# A nanobody against the Passiflora Clp protease subunit

The target was the proteolytic subunit of the ATP-dependent Clp protease from Passiflora.

Target sequence: MPLGVPKVPFHLPGDDDENWVDLYNRLYKKRMLFLTQEVNSEVANQLASLFIYLNMEESTKDFDLFINSPGGWILPGMTIYNSMTLVDSNVRTICTGLAASMASFILAAGASSKRLAFPHARVMMHQPHGRFSDVVDDDKDDKKDDKKDNKKDDDNHNKDDSARELFVEMEELTAIQENIVKIYAAKTGQPRETILADLERDSFMSATEAQAHGIVDFIGRWES

Starting nanobody, numbered sequentially along the chain: EVQLVESGGGVVQPGGSLRLSCAASGFTLSDYIMYWYRQAAGIERELIASILPNGATHYVKSVKGRFTISRDNSENTMYLQMNSLRAEDTGLYYCAKAISLGEVTISEWYNPVDYWGQGTLVTVSS

Here is the predicted structure of the unmutated complex.
Amino acid sequence: MPLGVPKVPFHLPGDDDENWVDLYNRLYKKRMLFLTQEVNSEVANQLASLFIYLNMEESTKDFDLFINSPGGWILPGMTIYNSMTLVDSNVRTICTGLAASMASFILAAGASSKRLAFPHARVMMHQPHGRFSDVVDDDKDDKKDDKKDNKKDDDNHNKDDSARELFVEMEELTAIQENIVKIYAAKTGQPRETILADLERDSFMSATEAQAHGIVDFIGRWES
Amino acid sequence: EVQLVESGGGVVQPGGSLRLSCAASGFTLSDYIMYWYRQAAGIERELIASILPNGATHYVKSVKGRFTISRDNSENTMYLQMNSLRAEDTGLYYCAKAISLGEVTISEWYNPVDYWGQGTLVTVSS
């Protein structure tokens, strides 16, 4: 059964009563933010709004962005990236478990010398593949029942609009992917050709490999 | 024993240039993340630039494009070239060595500096 948002106790100065408040509100006030789900428009807008709001309150204190994410949509991922670069504060990125695809990109986009992977974390550089190709080859429109003759004009008009929309989307995705390659190269110090090869692979890096590759700067270790 | 000795500070007019040096001894400078910090009067020390073992560099927005961090591994020395200096660049400039080569506890990650130099004063005034 899912739990609601956890609450934690705290005491106001001069108040003997124990107050219970939303855990995440306490963490956000400490500038600790979380990317712990698939990257979509909702989480991206929430993170961007938090970055902007907290930066307006205080522009000199660093953020922590904790990452445990399989990645997700490119445009929402770029929203998170853009908000990280717009704020005046450094954004420290910490991979706690998994940073794949767009989440790996966001991990690498943290402030240099302030990117961390936990010792058993996994990082995977991977470009999204094939989604808009599948939409272009949809045979459902060809097999659509002709019993709705009024929809023939809509279907023809819809197919023309769909093809144009897919072409524009493909051009835009290509441009975004090229920017991702440039940003990766700058953040890791790796040549463009190496980044392109990494994005084509479907393999996971260990924390050690991610550090050597320049995605993170530090690896966490256990306290002795 | 680890030592960091800064030099090259001084008085300069706005728009001028200075080059700071940080001579390191007791460790190989290129094995560690190295930092430049500055401290204006009444303000906490502020990280302004860093250089990683692989040579990658980072700058805060206020100095990006004006300051360049570099190193000479044969002399075990780090540099900060400061161009287009402004009055708000006035302060004490410190070089600093990271606490580890690349593995940190959470405590060390939030307090990453192992050794500080003594600082060198930069004054930008007309």

Every structure and effect on binding described here came from computation, and none was measured experimentally.

## The CDR3 loop and the surface around target Phe218

The first design carried Pro112Asn in the binder's CDR3 loop, where the proline had no lasting contact with the target. It was predicted to bind better and became the parent for further mutations. Asn112 brushed target Ser113, Lys114 and Phe218. Elsewhere, binder Tyr35 met target Ser113, binder Leu101 met target Phe218, and binder Asn54 hydrogen-bonded to the backbone of target Thr188. Removing proline's backbone constraint may have let the binder settle more closely.

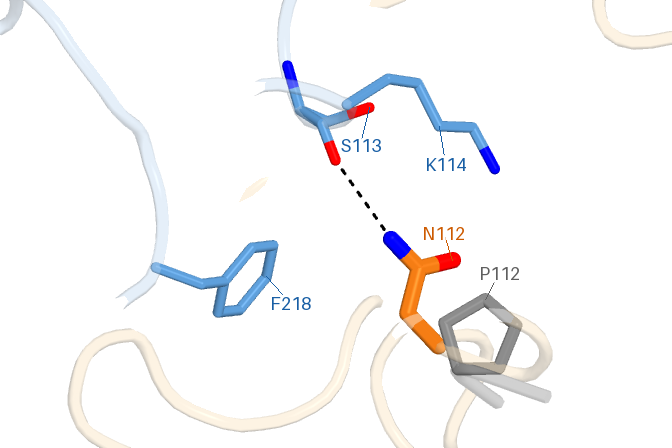
Pro112Asn, with the old side chain in gray, the new one in orange, and target Ser113, Lys114 and Phe218 in blue. Only one of the repeated predictions is pictured each time, with dashes for its possible hydrogen bonds; the description keeps to bonds found in a majority of the models.

Trp109Asp replaced a CDR3 ring that lay against target Arg92, Ile94, Lys114, Arg115, Leu116 and Phe218. Predicted binding was far worse, and the binder could not be placed reliably. Despite its basic residues, this patch probably needed a nonpolar partner to cover its hydrophobic side chains.

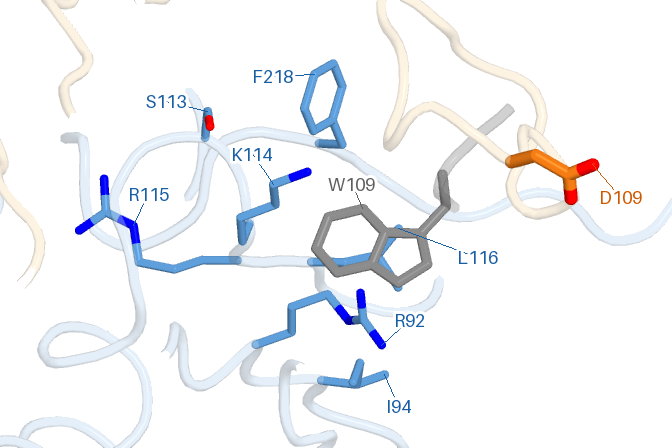
Trp109Asp laid onto the parent's pose, near target Arg92, Ile94, Leu116 and Phe218.

The next design combined Leu52Asn in CDR2 with Val104Met, Thr105Tyr and Tyr110Glu in CDR3. Leu52 had touched target Ser112, and Thr105 had grazed target Arg221. Val104 had rested on target Phe218 and made backbone hydrogen bonds with Ile219 and Arg221, while Tyr110 had hydrogen-bonded to target Asp64 and leaned on Arg92. This design was predicted to bind far worse, with no dependable binding geometry. Glu110 may have repelled target Asp64, but the loss could not be assigned to one mutation.

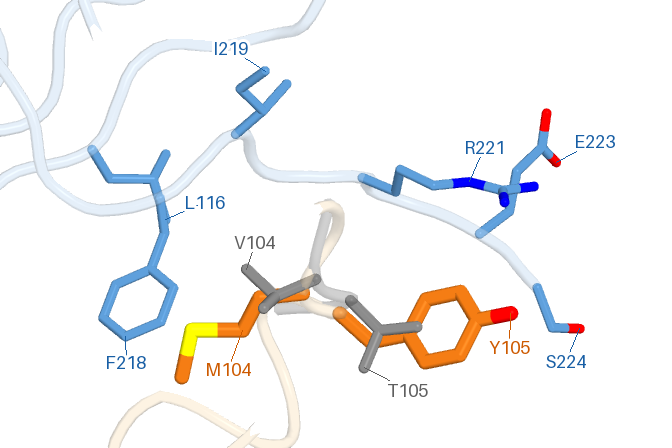
Val104Met and Thr105Tyr beside target Phe218, Ile219, Arg221 and Glu223.

Val104Trp changed only the valine that sat on target Phe218 and paired with the target backbone. The model predicted far worse binding and gave no trustworthy placement. The bulky indole probably could not fit where the two backbones ran so close together.

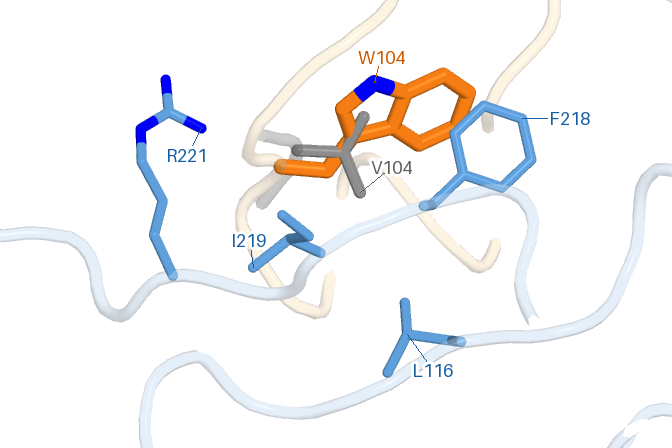
Val104Trp with target Leu116, Phe218, Ile219 and Arg221.

Trp109Phe exchanged the ring lying on the patch around target Ile94, Leu116 and Phe218. The design was predicted to bind better, so Phe109 joined Asn112 in the parent. Phenylalanine touched the same residues as tryptophan, leaving the gain unexplained by contacts alone. The smaller ring may have fitted more comfortably while keeping the patch covered.

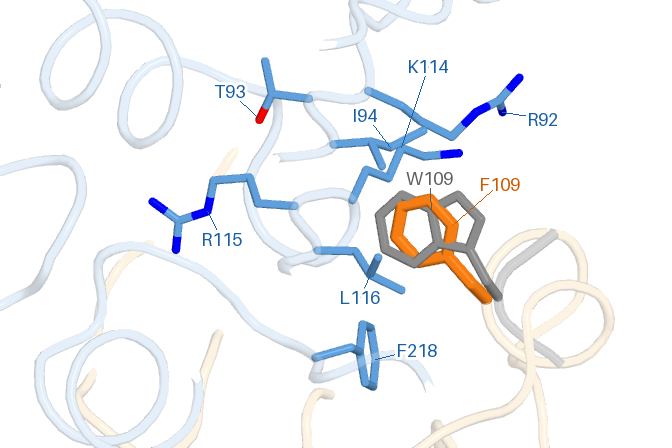
Trp109Phe among target Arg92, Ile94, Lys114, Leu116 and Phe218.

## CDR2 and the target's C-terminal segment

Leu52Lys put a positive charge in place of the CDR2 leucine that touched target Ser112. Binding was predicted to be far worse, and the parent was kept. Lys52 formed a salt bridge with target Asp217 and a hydrogen bond to the backbone of target Lys187, but also approached target Arg115. In this parent, repulsion and the cost of shedding water may have outweighed the new bonds.

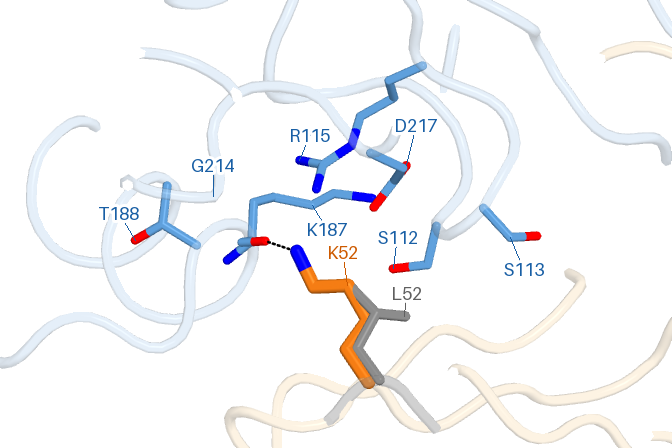
Leu52Lys with target Ser112, Arg115, Lys187 and Asp217.

Leu52Asp, Thr105Val, Ser107Thr and Asn112Phe were then made together. In the parent, Leu52 met target Ser112, Thr105 lay against target Arg221 and Glu223, and Ser107 skimmed that same glutamate. Asn112 hydrogen-bonded to the backbone of target Ser113 and touched Phe218. The combination was predicted to bind far worse and could not be positioned with confidence. Phenylalanine could not supply asparagine's side-chain hydrogen bonding, one possible cause among several.

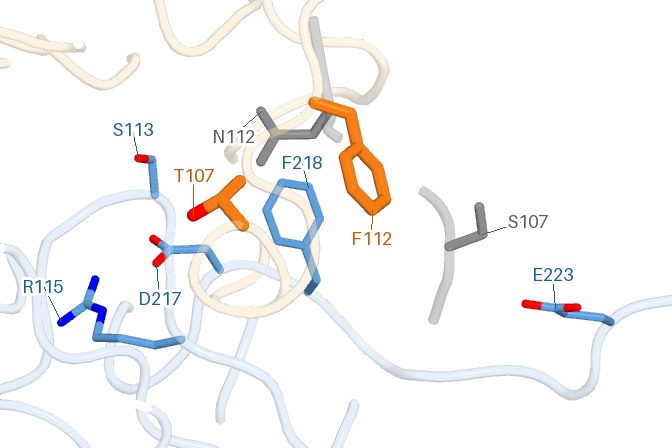
Asn112Phe and Ser107Thr laid onto the parent's pose, with target Ser113, Phe218 and Glu223.

Glu103Asp shortened an acidic CDR3 side chain that had rested against target Ile219 and Arg221. Predicted binding was about the same, and the mutation was not adopted. Asp103 kept only the arginine contact, suggesting that glutamate's extra reach contributed little.

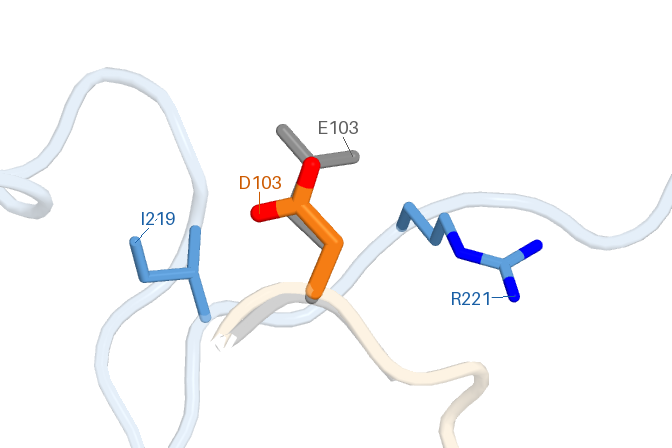
Glu103Asp beside target Ile219 and Arg221.

Ser107Lys replaced a CDR3 serine in glancing contact with target Glu223. It left predicted binding essentially unchanged, and the parent stood. Although opposite in charge to the glutamate, the lysine found no stable partner and probably remained in solvent.

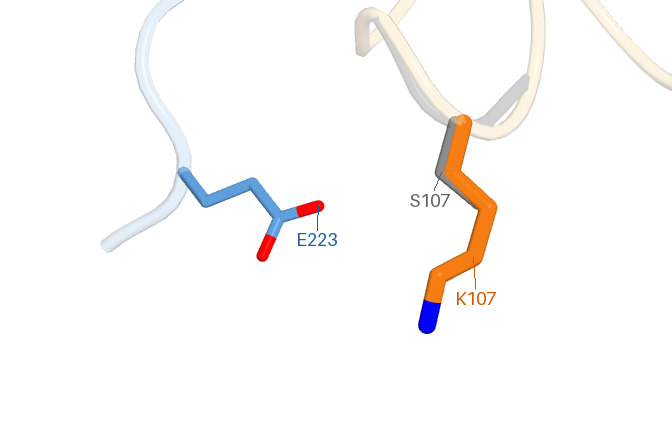
Ser107Lys with target Glu223.

## Contacts around target Gln211, Ile219 and Asp64

Another design brought together Leu52Arg, Leu101Gly, Ser107Arg and Tyr110Arg. Leu101 in CDR3 had covered target Asp217 and Phe218. Leu52 had touched target Ser112, Ser107 had grazed target Glu223, and Tyr110 had engaged target Asp64 and Arg92. The result was predicted to bind far worse.

Arg52 made a salt bridge with target Asp217, and Arg110 with target Asp64, but they lay near the like charges of target Arg115 and Arg92, respectively. Arg107 had no steady partner. The backbones of binder Gly101 and Gly102 hydrogen-bonded to target Gln211, while binder His58 and Lys61 lost contacts. Losing the leucine's cover over target Phe218 was a plausible cost, though this design did not isolate it.

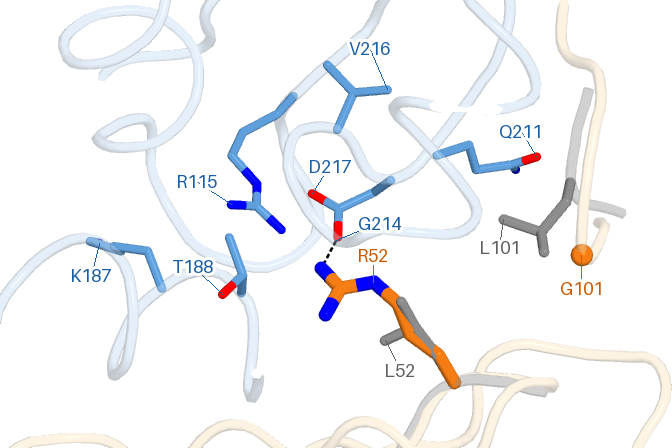
Leu52Arg and Leu101Gly, with the parent laid onto the new pose, near target Arg115, Gln211 and Asp217.

Ser100Phe, Leu101Tyr, Gly102Met and Ile106Arg all fell within CDR3. Ser100 and Ile106 had lightly touched target Phe218 and Phe118, respectively. Leu101 had lain over target Asp217 and Phe218, and Gly102 had paired with the backbone of target Ile219. The prediction was for far worse binding, with the binder shifted on the target. Phe100 reached target Leu116 and Phe218, but Tyr101 and Met102 held no steady contacts, and Arg106 only brushed target Arg221. The added bulk may have pushed the loop off the target strand.

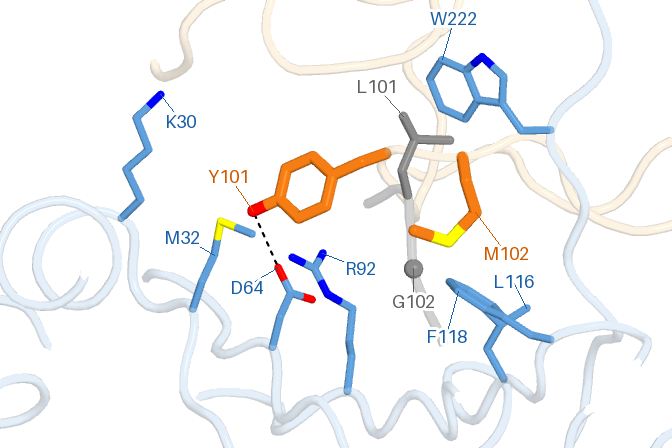
Gly102Met and Leu101Tyr, with the parent laid onto the new pose and target Asp64, Arg92, Leu116 and Phe118 shown.

Leu52Lys, Gly102Asp, Glu103Asp and Tyr110Arg came next as a group. On the target, Leu52 had contacted Ser112, Gly102 the Ile219 backbone, Glu103 both Ile219 and Arg221, and Tyr110 both Asp64 and Arg92. This design was predicted to bind better, and all four mutations passed into the parent.

Salt bridges joined binder Lys52, Asp103 and Arg110 to target Asp217, Arg221 and Asp64, respectively, although target Arg115 and Arg92 remained close to the new positive charges. Asp102 and the backbone of binder Leu101 hydrogen-bonded to target Gln211. Backbone pairing with target Ile219 moved from binder position 102 to Leu101 and Asp103. Binder Ile106 gained contact with target Ile94, while binder His58 and Lys61 lost some contacts.

Alone, Leu52Lys had been strongly unfavorable and Glu103Asp neutral. The rearranged loop may have offset the lysine's cost or given it a better setting, but no single mutation could be credited.

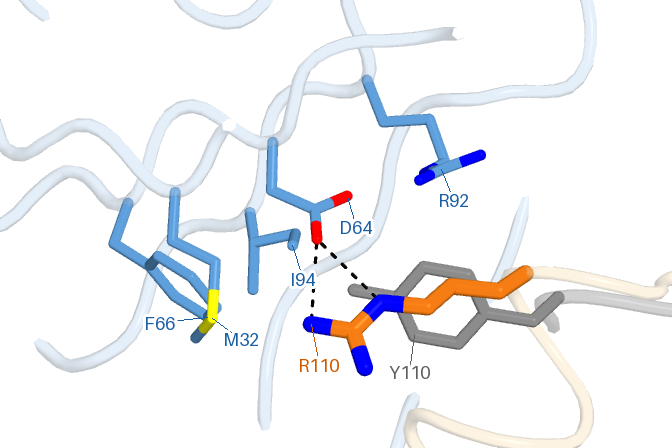
Tyr110Arg with target Asp64, Phe66, Arg92 and Ile94.

## Target Ser112 and the nearby hydrophobic surface

His58Phe altered a CDR2 residue that leaned on target Ser112. The design was predicted to bind about as well as its parent, which kept histidine. Phenylalanine made the same contact, suggesting that histidine's polar atoms mattered little here.

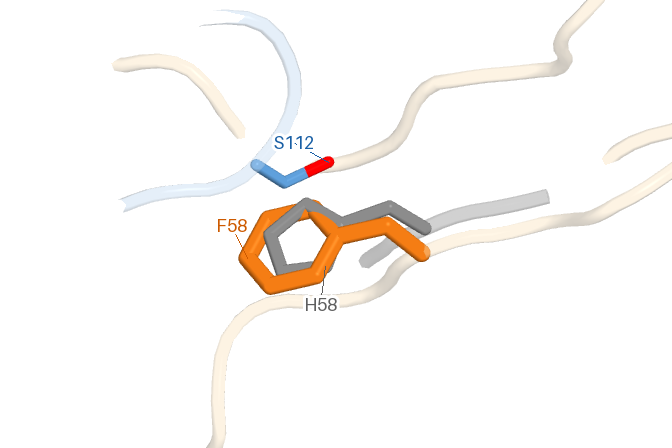
His58Phe beside target Ser112.

Phe109Trp restored the original ring where phenylalanine covered target Ile94, Leu116, Phe218 and their basic neighbors. Predicted binding became far worse, so Phe109 stayed. Tryptophan reached the same residues, but contacts changed along the loop. Binder Asp103 no longer lay against target Arg221, binder Thr105 reached target Ser224, and binder Ile106 gained contacts with target Leu116 and Arg221. These changes did not clearly explain the loss, though both comparisons of the two rings suggested a better fit for the smaller one.

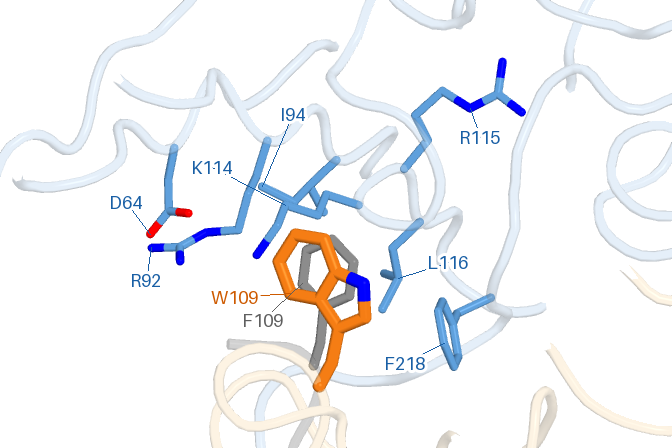
Phe109Trp among target Arg92, Ile94, Leu116 and Phe218.

Leu101Thr replaced the leucine that rested on target Phe218 and used its backbone to bond with target Gln211 and Ile219. The design was predicted to bind far worse and was set aside. Thr101 kept only the Gln211 bond. Binder Asp102 and Asp103 lost their hydrogen bonds to target Gln211 and Ile219, respectively, although binder Glu108 gained a salt bridge with target Arg221. Leucine's nonpolar contact probably helped align this whole stretch of the loop.

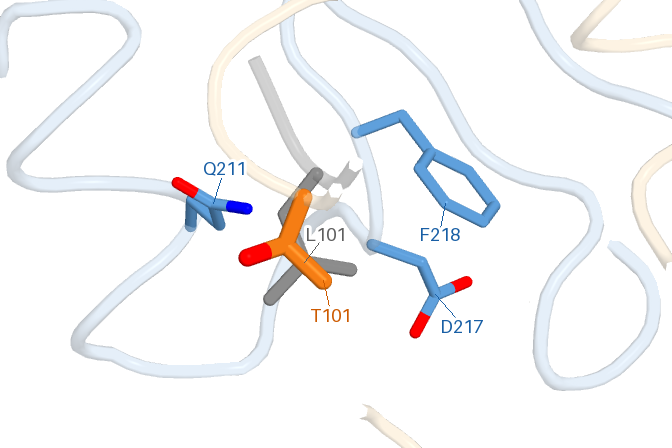
Leu101Thr with target Gln211, Asp217 and Phe218.

## The interface as a whole

The best design carried Leu52Lys, Gly102Asp, Glu103Asp, Trp109Phe, Tyr110Arg and Pro112Asn. It was predicted to bind far better than the starting nanobody, and its interface was modelled with confidence.

Final sequence: EVQLVESGGGVVQPGGSLRLSCAASGFTLSDYIMYWYRQAAGIERELIASIKPNGATHYVKSVKGRFTISRDNSENTMYLQMNSLRAEDTGLYYCAKAISLDDVTISEFRNNVDYWGQGTLVTVSS

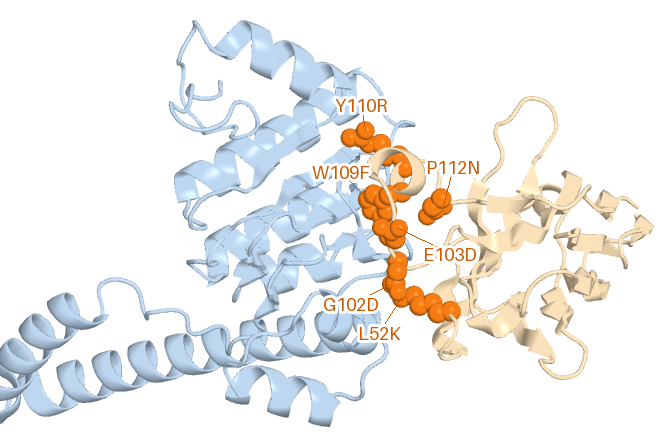
The final complex, with the target in pale blue, the binder in pale orange and the mutated side chains as orange spheres.

The predictions favored a CDR3 that paired its backbone with target Ile219 and Arg221 while covering target Ile94, Leu116 and Phe218. On the binder, this meant leucine at 101, a compact valine at 104, phenylalanine at 109 and asparagine in preference to proline at 112. Binder Lys52, Asp102, Asp103 and Arg110 were favored as a set, facing target Asp217, Gln211, Arg221 and Asp64. Binder positions 58 and 107 tolerated the single mutations tried.

The predictions disfavored tryptophan at binder position 104, aspartate or tryptophan at 109, threonine at 101, and a combination that loaded positions 100 to 102 with bulky residues. They also argued against relying on a new salt bridge alone, since target Asp217 and Asp64 each lay near an arginine, and positive charges aimed at them accompanied a gain in only one combination.